The target is a ParB/Sulfiredoxin domain-containing protein from Chitinophagaceae.

Target sequence: MLKIISKENLATFIVENEIALIPTHAKLSLPIINRMYRKMSAGIRFPAIKVEGRLICDGHHRYLASLLAKFPLERIPGMITSATSGVQWTSVCFEETDWDTSEEINFLNAQDAEYNNIDIAELAVLLQ

Starting minibinder: MRRNPRLEREEAERALEIWREQRSFRELQKYIASVYRENGSADAVLSVLEEMSRETSDPELKPRIRFLRLRLEKVRDGKLDVSEDTLTGY

Predicted structure:
């Protein structure tokens, strides 16, 4: 049974767990995390995240979703600029606003299906 | 249109070359991110690339150009970081 990731249960998860990587973003979108969580819980694979030292360079949403779904992601080297600095997970704002439009969600679903070598219809069935 | 139109066309031709040779949307995204970072915009390059896509027999390119435009709107609005790899929406 899939669990909905709320602002509250995510905050609890962060406090109660020792999260190894350090975010470099101050804001993330809860609806994006939730969609990735559902997909990972259904066995959908996602690309590697990018990491330098302990800093996440790319893939914040899917990193958190992967921890929640217990779905390990590969890591590849990222690049850090002089503007890149770590923040604490407890200071990240998890926005309720969906950053993706319906059109983008449809494109991302097609992209995820292609990455996993399944039809978009198969993906839709898996996510029911 | 005040940018050098020849430079914009060269950038669009490079994007098309990357797409055709590598068949990789991620490599196309990385290149467009670099154009955005260098110039503060990629709208002109995407417009030229869109014109070129109408002349190709590759039906996959147009939707990917549209997706890139939508992602760049988020970068402008501060909802997505610009980097070579962040236009994917992952």
């Amino acid at each position: 049974m899939l669990k909905i990731i709320s602002k509250e249960n995510l905050a609890t998860f962060i406090v109660e767990n020792e999260i190894a990587l350090i975010p470099t973003h101050a804001k993330l979108s809860l609806p994006i995390i939730n969609r990735m969580y559902r997909k990972m819980s259904a066995g959908i694979r996602f690309p590697a995240i990018k990491v330098e030292g302990r800093l996440i360079c790319d893939g914040h949403h899917r990193y958190l979703a992967s921890l929640l779904a217990k779905f390990p992601l590969e890591r590849i080297p990222g690049m850090i600029t002089s503007a890149t600095s770590g923040v604490q997970w407890t200071s990240v704002c998890f926005e309720e606003t969906d950053w993706d439009t319906s059109e983008e969600i449809n494109f991302l679903n097609a992209q995820d299906a292609e990455y996993n070598n399944i039809d978009i219809a198969e993906l839709a069935v898996l996510l029911q | 249109m005040r940018r050098n139109p020849r430079l914009e066309r060269e950038e669009a031709e490079r994007a098309l070359e990357i797409w055709r040779e590598q068949r990789s949307f991620r490599e196309l995204q990385k290149y467009i991110a670099s154009v955005y970072r260098e110039n503060g915009s990629a709208d002109a390059v995407l417009s030229v690339l869109e014109e070129m896509s109408r002349e190709t027999s590759d039906p996959e390119l147009k939707p990917r150009i549209r997706f890139l435009r939508l992602r760049l709107e988020k970068v402008r609005d501060g909802k997505l970081d610009v980097s070579e790899d962040t236009l994917t929406g992952y």

Every structure and binding outcome here comes from a computed prediction, not a measurement.

## Mutant 1

In the starting design, the first reference, binder K74 rests against target W99 and forms a salt bridge with target E104. What does K74->R do?

Result: Predicted affinity decreases, and the reference stays. The mutant has no reliable pose, so its contacts cannot explain the loss. Since the charge is preserved, the broader tip of arginine may simply fit less well here.

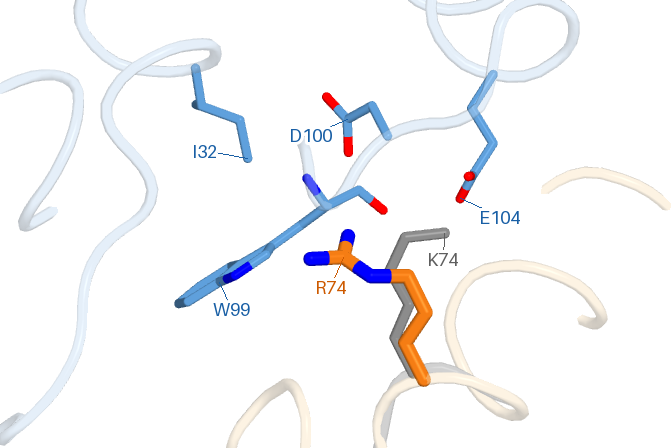
K74->R is overlaid on the reference pose near target W99, D100 and E104, with the old side chain gray, the new one orange and target residues blue. Throughout, dashed lines are the polar contacts of just the one model drawn; the text goes by what most predictions agree on, which may be fewer bonds.

## Mutant 2

Binder P63, in helix 4, only grazes target F107. Does P63->Q matter?

Result: Predicted affinity is essentially unchanged, and the edit is not kept. Glutamine also just brushes F107. Binder D85 and T88 gain backbone hydrogen bonds to target D58 and Q111, with no evident benefit.

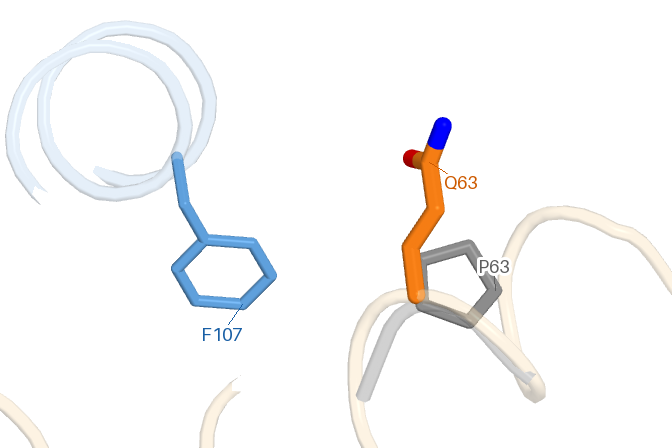
P63->Q is shown beside target F107.

## Mutant 3

Binder R26, in helix 2, lies near the positive charge of target R62, while the binder's loop residue S57 has no lasting target contact. How does R26->Q + S57->D fare?

Result: Predicted affinity increases greatly, and this becomes the reference. Q26 lightly touches target K50, and D57 stays off the interface. In the binder's C-terminal tail, S83 now meets target H25, and E84 and D85 engage target D58. Relief of repulsion from R62 is a plausible cause, though neither edit is tested alone.

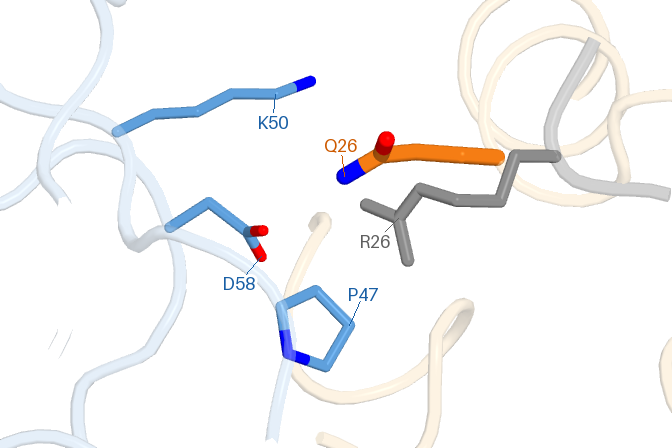
R26->Q is shown with target P47, K50 and D58.

## Mutant 4

Binder F25 lies against target F107, and binder L80 against target W99. Binder E84 pairs with target K50 but also presses on the like-charged target D58. What follows from F25->Y + L80->I + E84->Q?

Result: The combination is predicted to diminish binding and is dropped. Y25 only skims target F107 and Q111, I80 still meets W99, and Q84 keeps the D58 contact without the salt bridge. Binder R64 also loses its bridge to target E114. Looser aromatic packing may contribute, but the edits cannot be separated.

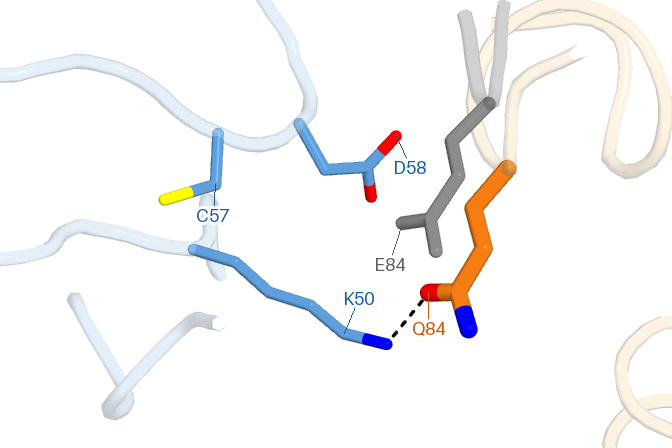
E84->Q appears beside target K50, C57 and D58.

## Mutant 5

What if F25->K alone replaces the binder ring that sits against target F107?

Result: Predicted affinity decreases, so F25 stays. The lysine forms a salt bridge with target E114 and gives up F107. An exposed charge pair probably repays less than the burial of two nonpolar rings against each other.

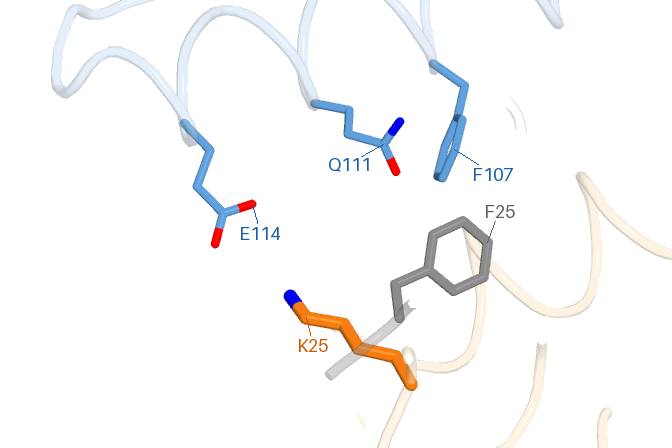
F25->K is shown with target F107, Q111 and E114.

## Mutant 6

Binder R71 forms salt bridges with target D100 and E104. Binder D85 hydrogen-bonds to target H25, D58, G59 and H60, despite sharing the charge of D58. What is the effect of R71->Q + D85->Y?

Result: Predicted affinity decreases sharply, and the reference is unchanged. The mutant cannot be placed on the target with confidence. Glutamine lacks the charge that complements the acidic patch, and tyrosine is probably too large for the aspartate's polar site. Either could account for the loss.

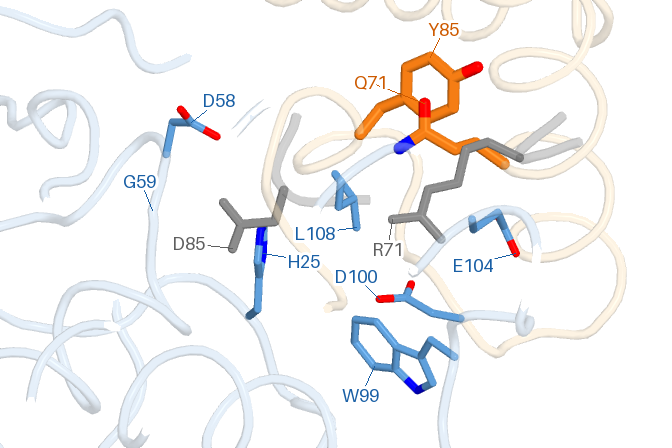
R71->Q + D85->Y is overlaid on the reference pose near target H25, D58, D100 and E104.

## Mutant 7

Binder F67, in helix 4, nestles among target E104, F107 and L108, while binder D85 holds the polar site around target H25 and H60. What does F67->I + D85->Y bring?

Result: The pair is predicted to diminish binding greatly and is discarded. No dependable pose emerges. Isoleucine may cover the nonpolar patch less fully than a phenyl ring, but D85->Y, shared with the previous mutant, could be responsible by itself.

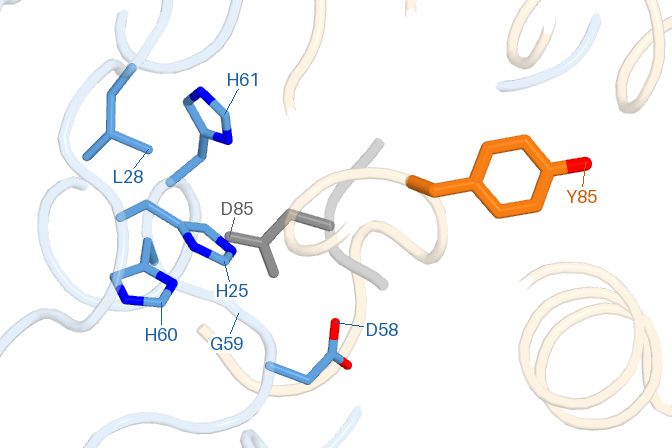
D85->Y is laid onto the reference pose among target H25, D58, G59, H60 and H61.

## Mutant 8

Binder Q26 brushes target K50, binder R66 leans on target E103 in a salt bridge, and binder T86 touches target W99. How does the design respond to Q26->A + R66->Y + T86->L?

Result: There is a large decrease in predicted affinity, and none of the edits is kept. The pose is too uncertain to read new contacts from it. Losing the charge partner of E103 is one reasonable explanation, though the other edits may contribute.

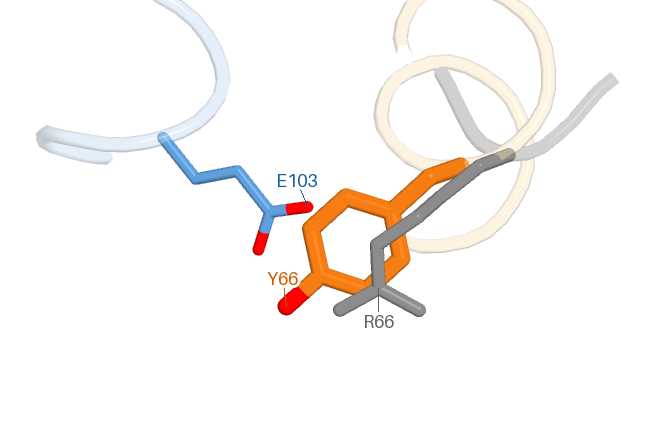
R66->Y is overlaid on the reference pose beside target E103.

## Mutant 9

Binder F67 contacts target E104, F107 and L108, and binder G89 makes only glancing contact with target M36 and L108. What happens with F67->L + G89->I?

Result: Predicted affinity decreases steeply, leaving the reference in place. No trustworthy binding geometry is found. Leucine is hydrophobic but lacks the flat ring that may suit F107, and a branched residue at 89 could crowd or stiffen the tail. Their separate effects are unknown.

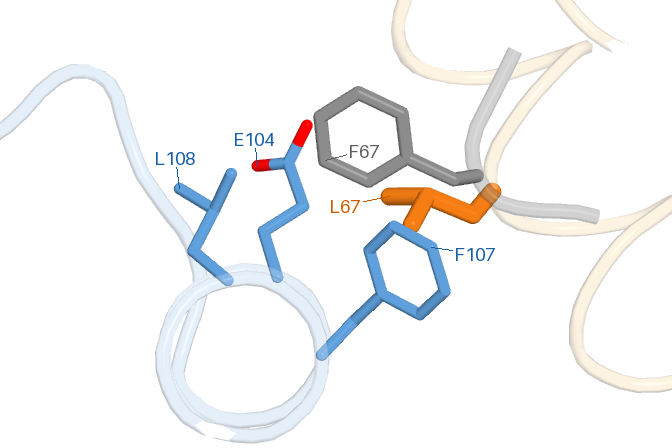
F67->L is shown with target E104, F107 and L108.

## Mutant 10

On binder helix 4, R66 pairs with target E103, and R71 with target D100 and E104. Where does R66->Q + R71->I lead?

Result: These edits are predicted to diminish binding severely and are set aside. The model gives no credible placement. Both edits remove positive charge facing an acidic stretch of the target, which suggests that charge complementarity helps position this helix.

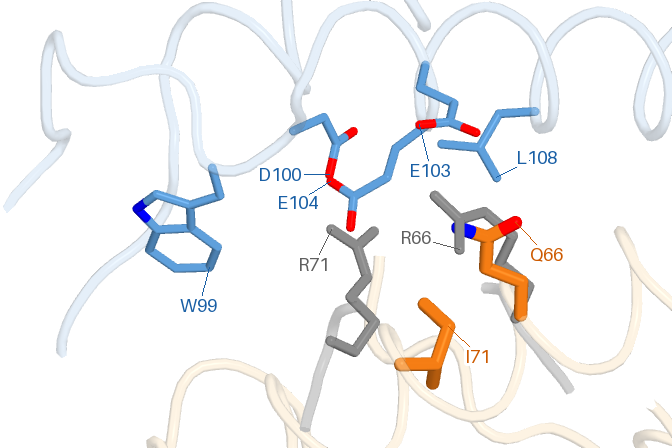
R66->Q + R71->I appears with target D100, E103 and E104.

## Mutant 11

Binder R64 touches target F107 and pairs with target E114. Binder R71 bridges to target D100 and E104, and binder E84 to target K50, close against target D58. What comes of R64->V + R71->K + E84->A?

Result: Predicted affinity increases, giving a new reference. V64 still contacts F107, K71 retains the salt bridges, and A84 leaves the interface. The pose shifts: binder K74 bonds to the backbone of target W99, and binder Y90 gains target I32 and H61, while binder L70, S83 and D85 lose some contacts. Lysine appears to supply the charge wanted at 71, and the bridges at 64 and 84 seem dispensable, but no single edit can be credited.

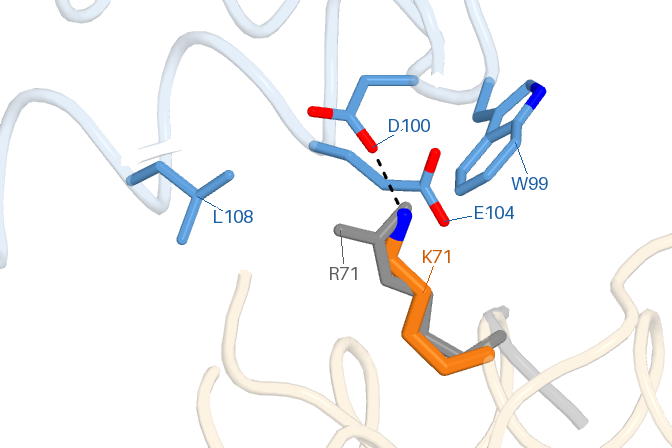
R71->K is shown among target W99, D100, E104 and L108.

## Mutant 12

In this reference, binder F25 rests on target Q111 as well as F107. What does F25->K do in this setting?

Result: The edit is again predicted to diminish binding and is rejected. K25 pairs with target E114 and the pose moves. Some contacts form, including a bridge from binder D81 to target K27, while binder Y90 loses its packing against target I32, H61 and W99. The same outcome in two backgrounds suggests that position 25 needs nonpolar packing more than charge.

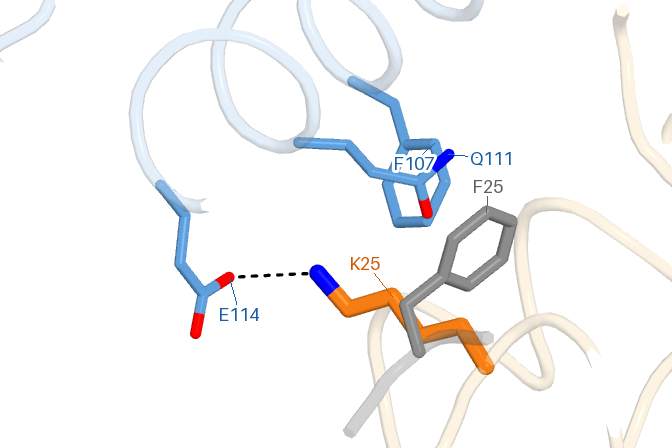
F25->K appears beside target F107, Q111 and E114.

## Mutant 13

Binder K30, in helix 2, just reaches target K50, and binder V82 skims target H25. How does K30->D + V82->P turn out?

Result: The pair is predicted to boost binding and becomes the reference. D30 forms a salt bridge with K50, although it is also near the acidic target D58, and P82 has no persistent contact. In the shifted pose, binder F25, Q26 and K71 gain packing against target L108, P47 and E104 respectively, while binder Y90 loses contacts with target I32, H61 and R62. Turning a like-charge encounter into attraction probably helps, though proline may also shape the tail.

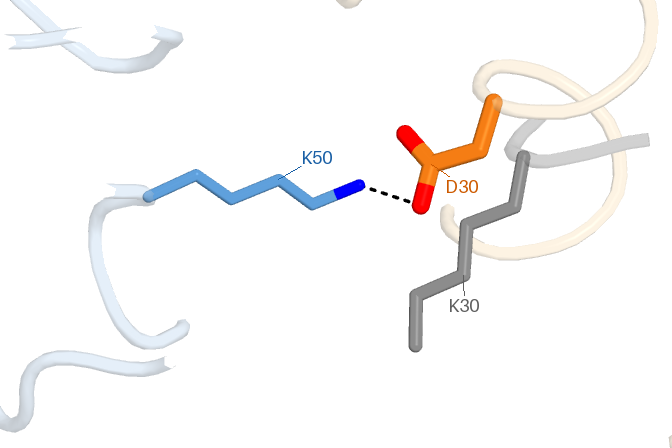
K30->D is shown next to target K50.

## Mutant 14

The binder's terminal Y90 hydrogen-bonds to target D112 and, through its backbone, to target R62. What does Y90->A change?

Result: Predicted affinity increases, and the edit joins the reference. A90 gives up D112 but sits against target H61 and forms backbone-to-backbone hydrogen bonds with H61 and R62. The backbone of binder G89 also bonds to R62. The smaller side chain likely lets the main chain approach closely enough to make these bonds.

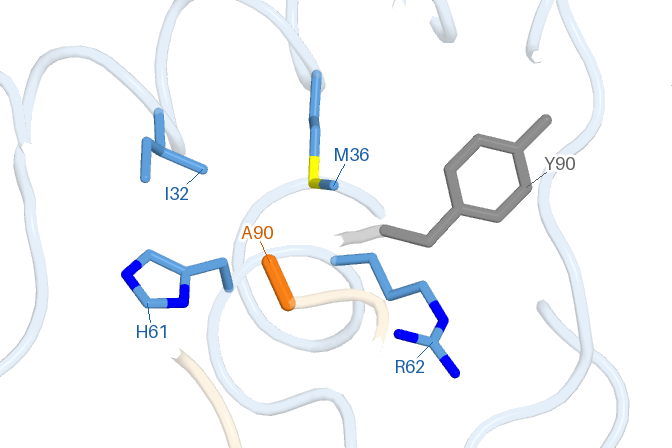
Y90->A is shown near target I32, M36, H61 and R62, with the old binder laid onto the new pose.

## Mutant 15

Binder S83 lies against target H25. Binder D85 fits among target H25, H60 and H61, hydrogen-bonding to the latter two and to the backbone of target G59 and H60. What is the outcome of S83->L + D85->Q?

Result: Predicted affinity decreases, and the reference holds. L83 makes a backbone hydrogen bond to H25, but Q85 only grazes target H25 and W99. Binder L70, D81 and G89 lose contacts too. Longer, neutral glutamine seems unable to reproduce the aspartate's network, although L83 may share responsibility.

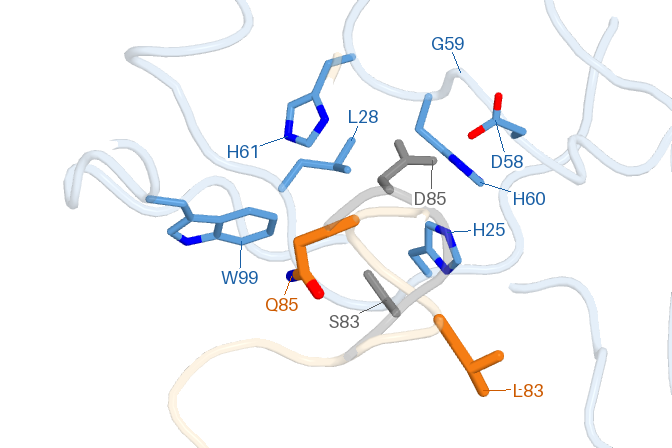
S83->L + D85->Q appears with target H25, G59, H60, H61 and W99.

## Mutant 16

Binder Q26 rests on target P47, binder P63 on target F107, and binder D85 among target H25, H60 and H61. How does Q26->W + P63->I + D85->Q compare?

Result: The set is predicted to diminish binding and is not adopted. W26 and I63 keep the same partners, while Q85 has no stable target contact. The pose shifts, bringing binder T86 onto target D58 and costing contacts at binder L70, K71 and D81. Loss of the D85 network is again the likeliest cause, though that edit is never isolated.

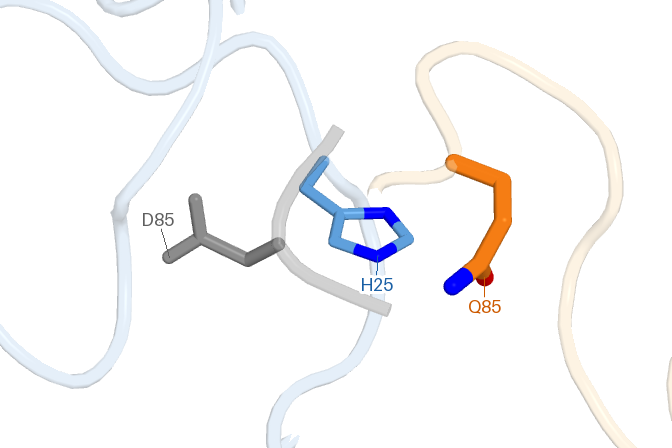
D85->Q is shown near target H25, with the old binder laid onto the new pose.

## What does this target want from a binder?

The best design is mutant 14, with predicted affinity far above that of the start. It carries R26->Q + K30->D + S57->D + R64->V + R71->K + V82->P + E84->A + Y90->A.

Final sequence: MRRNPRLEREEAERALEIWREQRSFQELQDYIASVYRENGSADAVLSVLEEMSRETDDPELKPVIRFLRLKLEKVRDGKLDPSADTLTGA

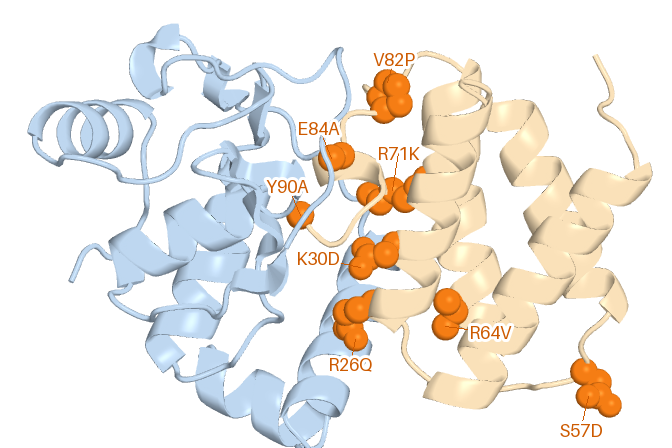
The whole final complex shows the target in pale blue and the binder in pale orange, with side chains that differ from the start as orange spheres.

The predictions favor a nonpolar center bordered by matching charges. Binder F25 and F67 cover target F107 and L108, with binder P63 and V64 also against F107. Positive side chains at binder 66, 71 and 74 meet the acidic patch of target D100, E103 and E104, with lysine preferred to arginine at 74. On helix 2, which faces target P47 and K50, the favored designs have neutral glutamine at 26 and acidic aspartate at 30.

In the tail, the predictions favor aspartate at binder 85, among target H25, H60 and H61, and a small residue at 90 that allows backbone bonding to target H61 and R62.

They disfavor lysine at binder 25, even with its new salt bridge. Neutralizing binder 66 or 71 and replacing F67 or D85 also look best avoided, though that evidence comes only from combined edits.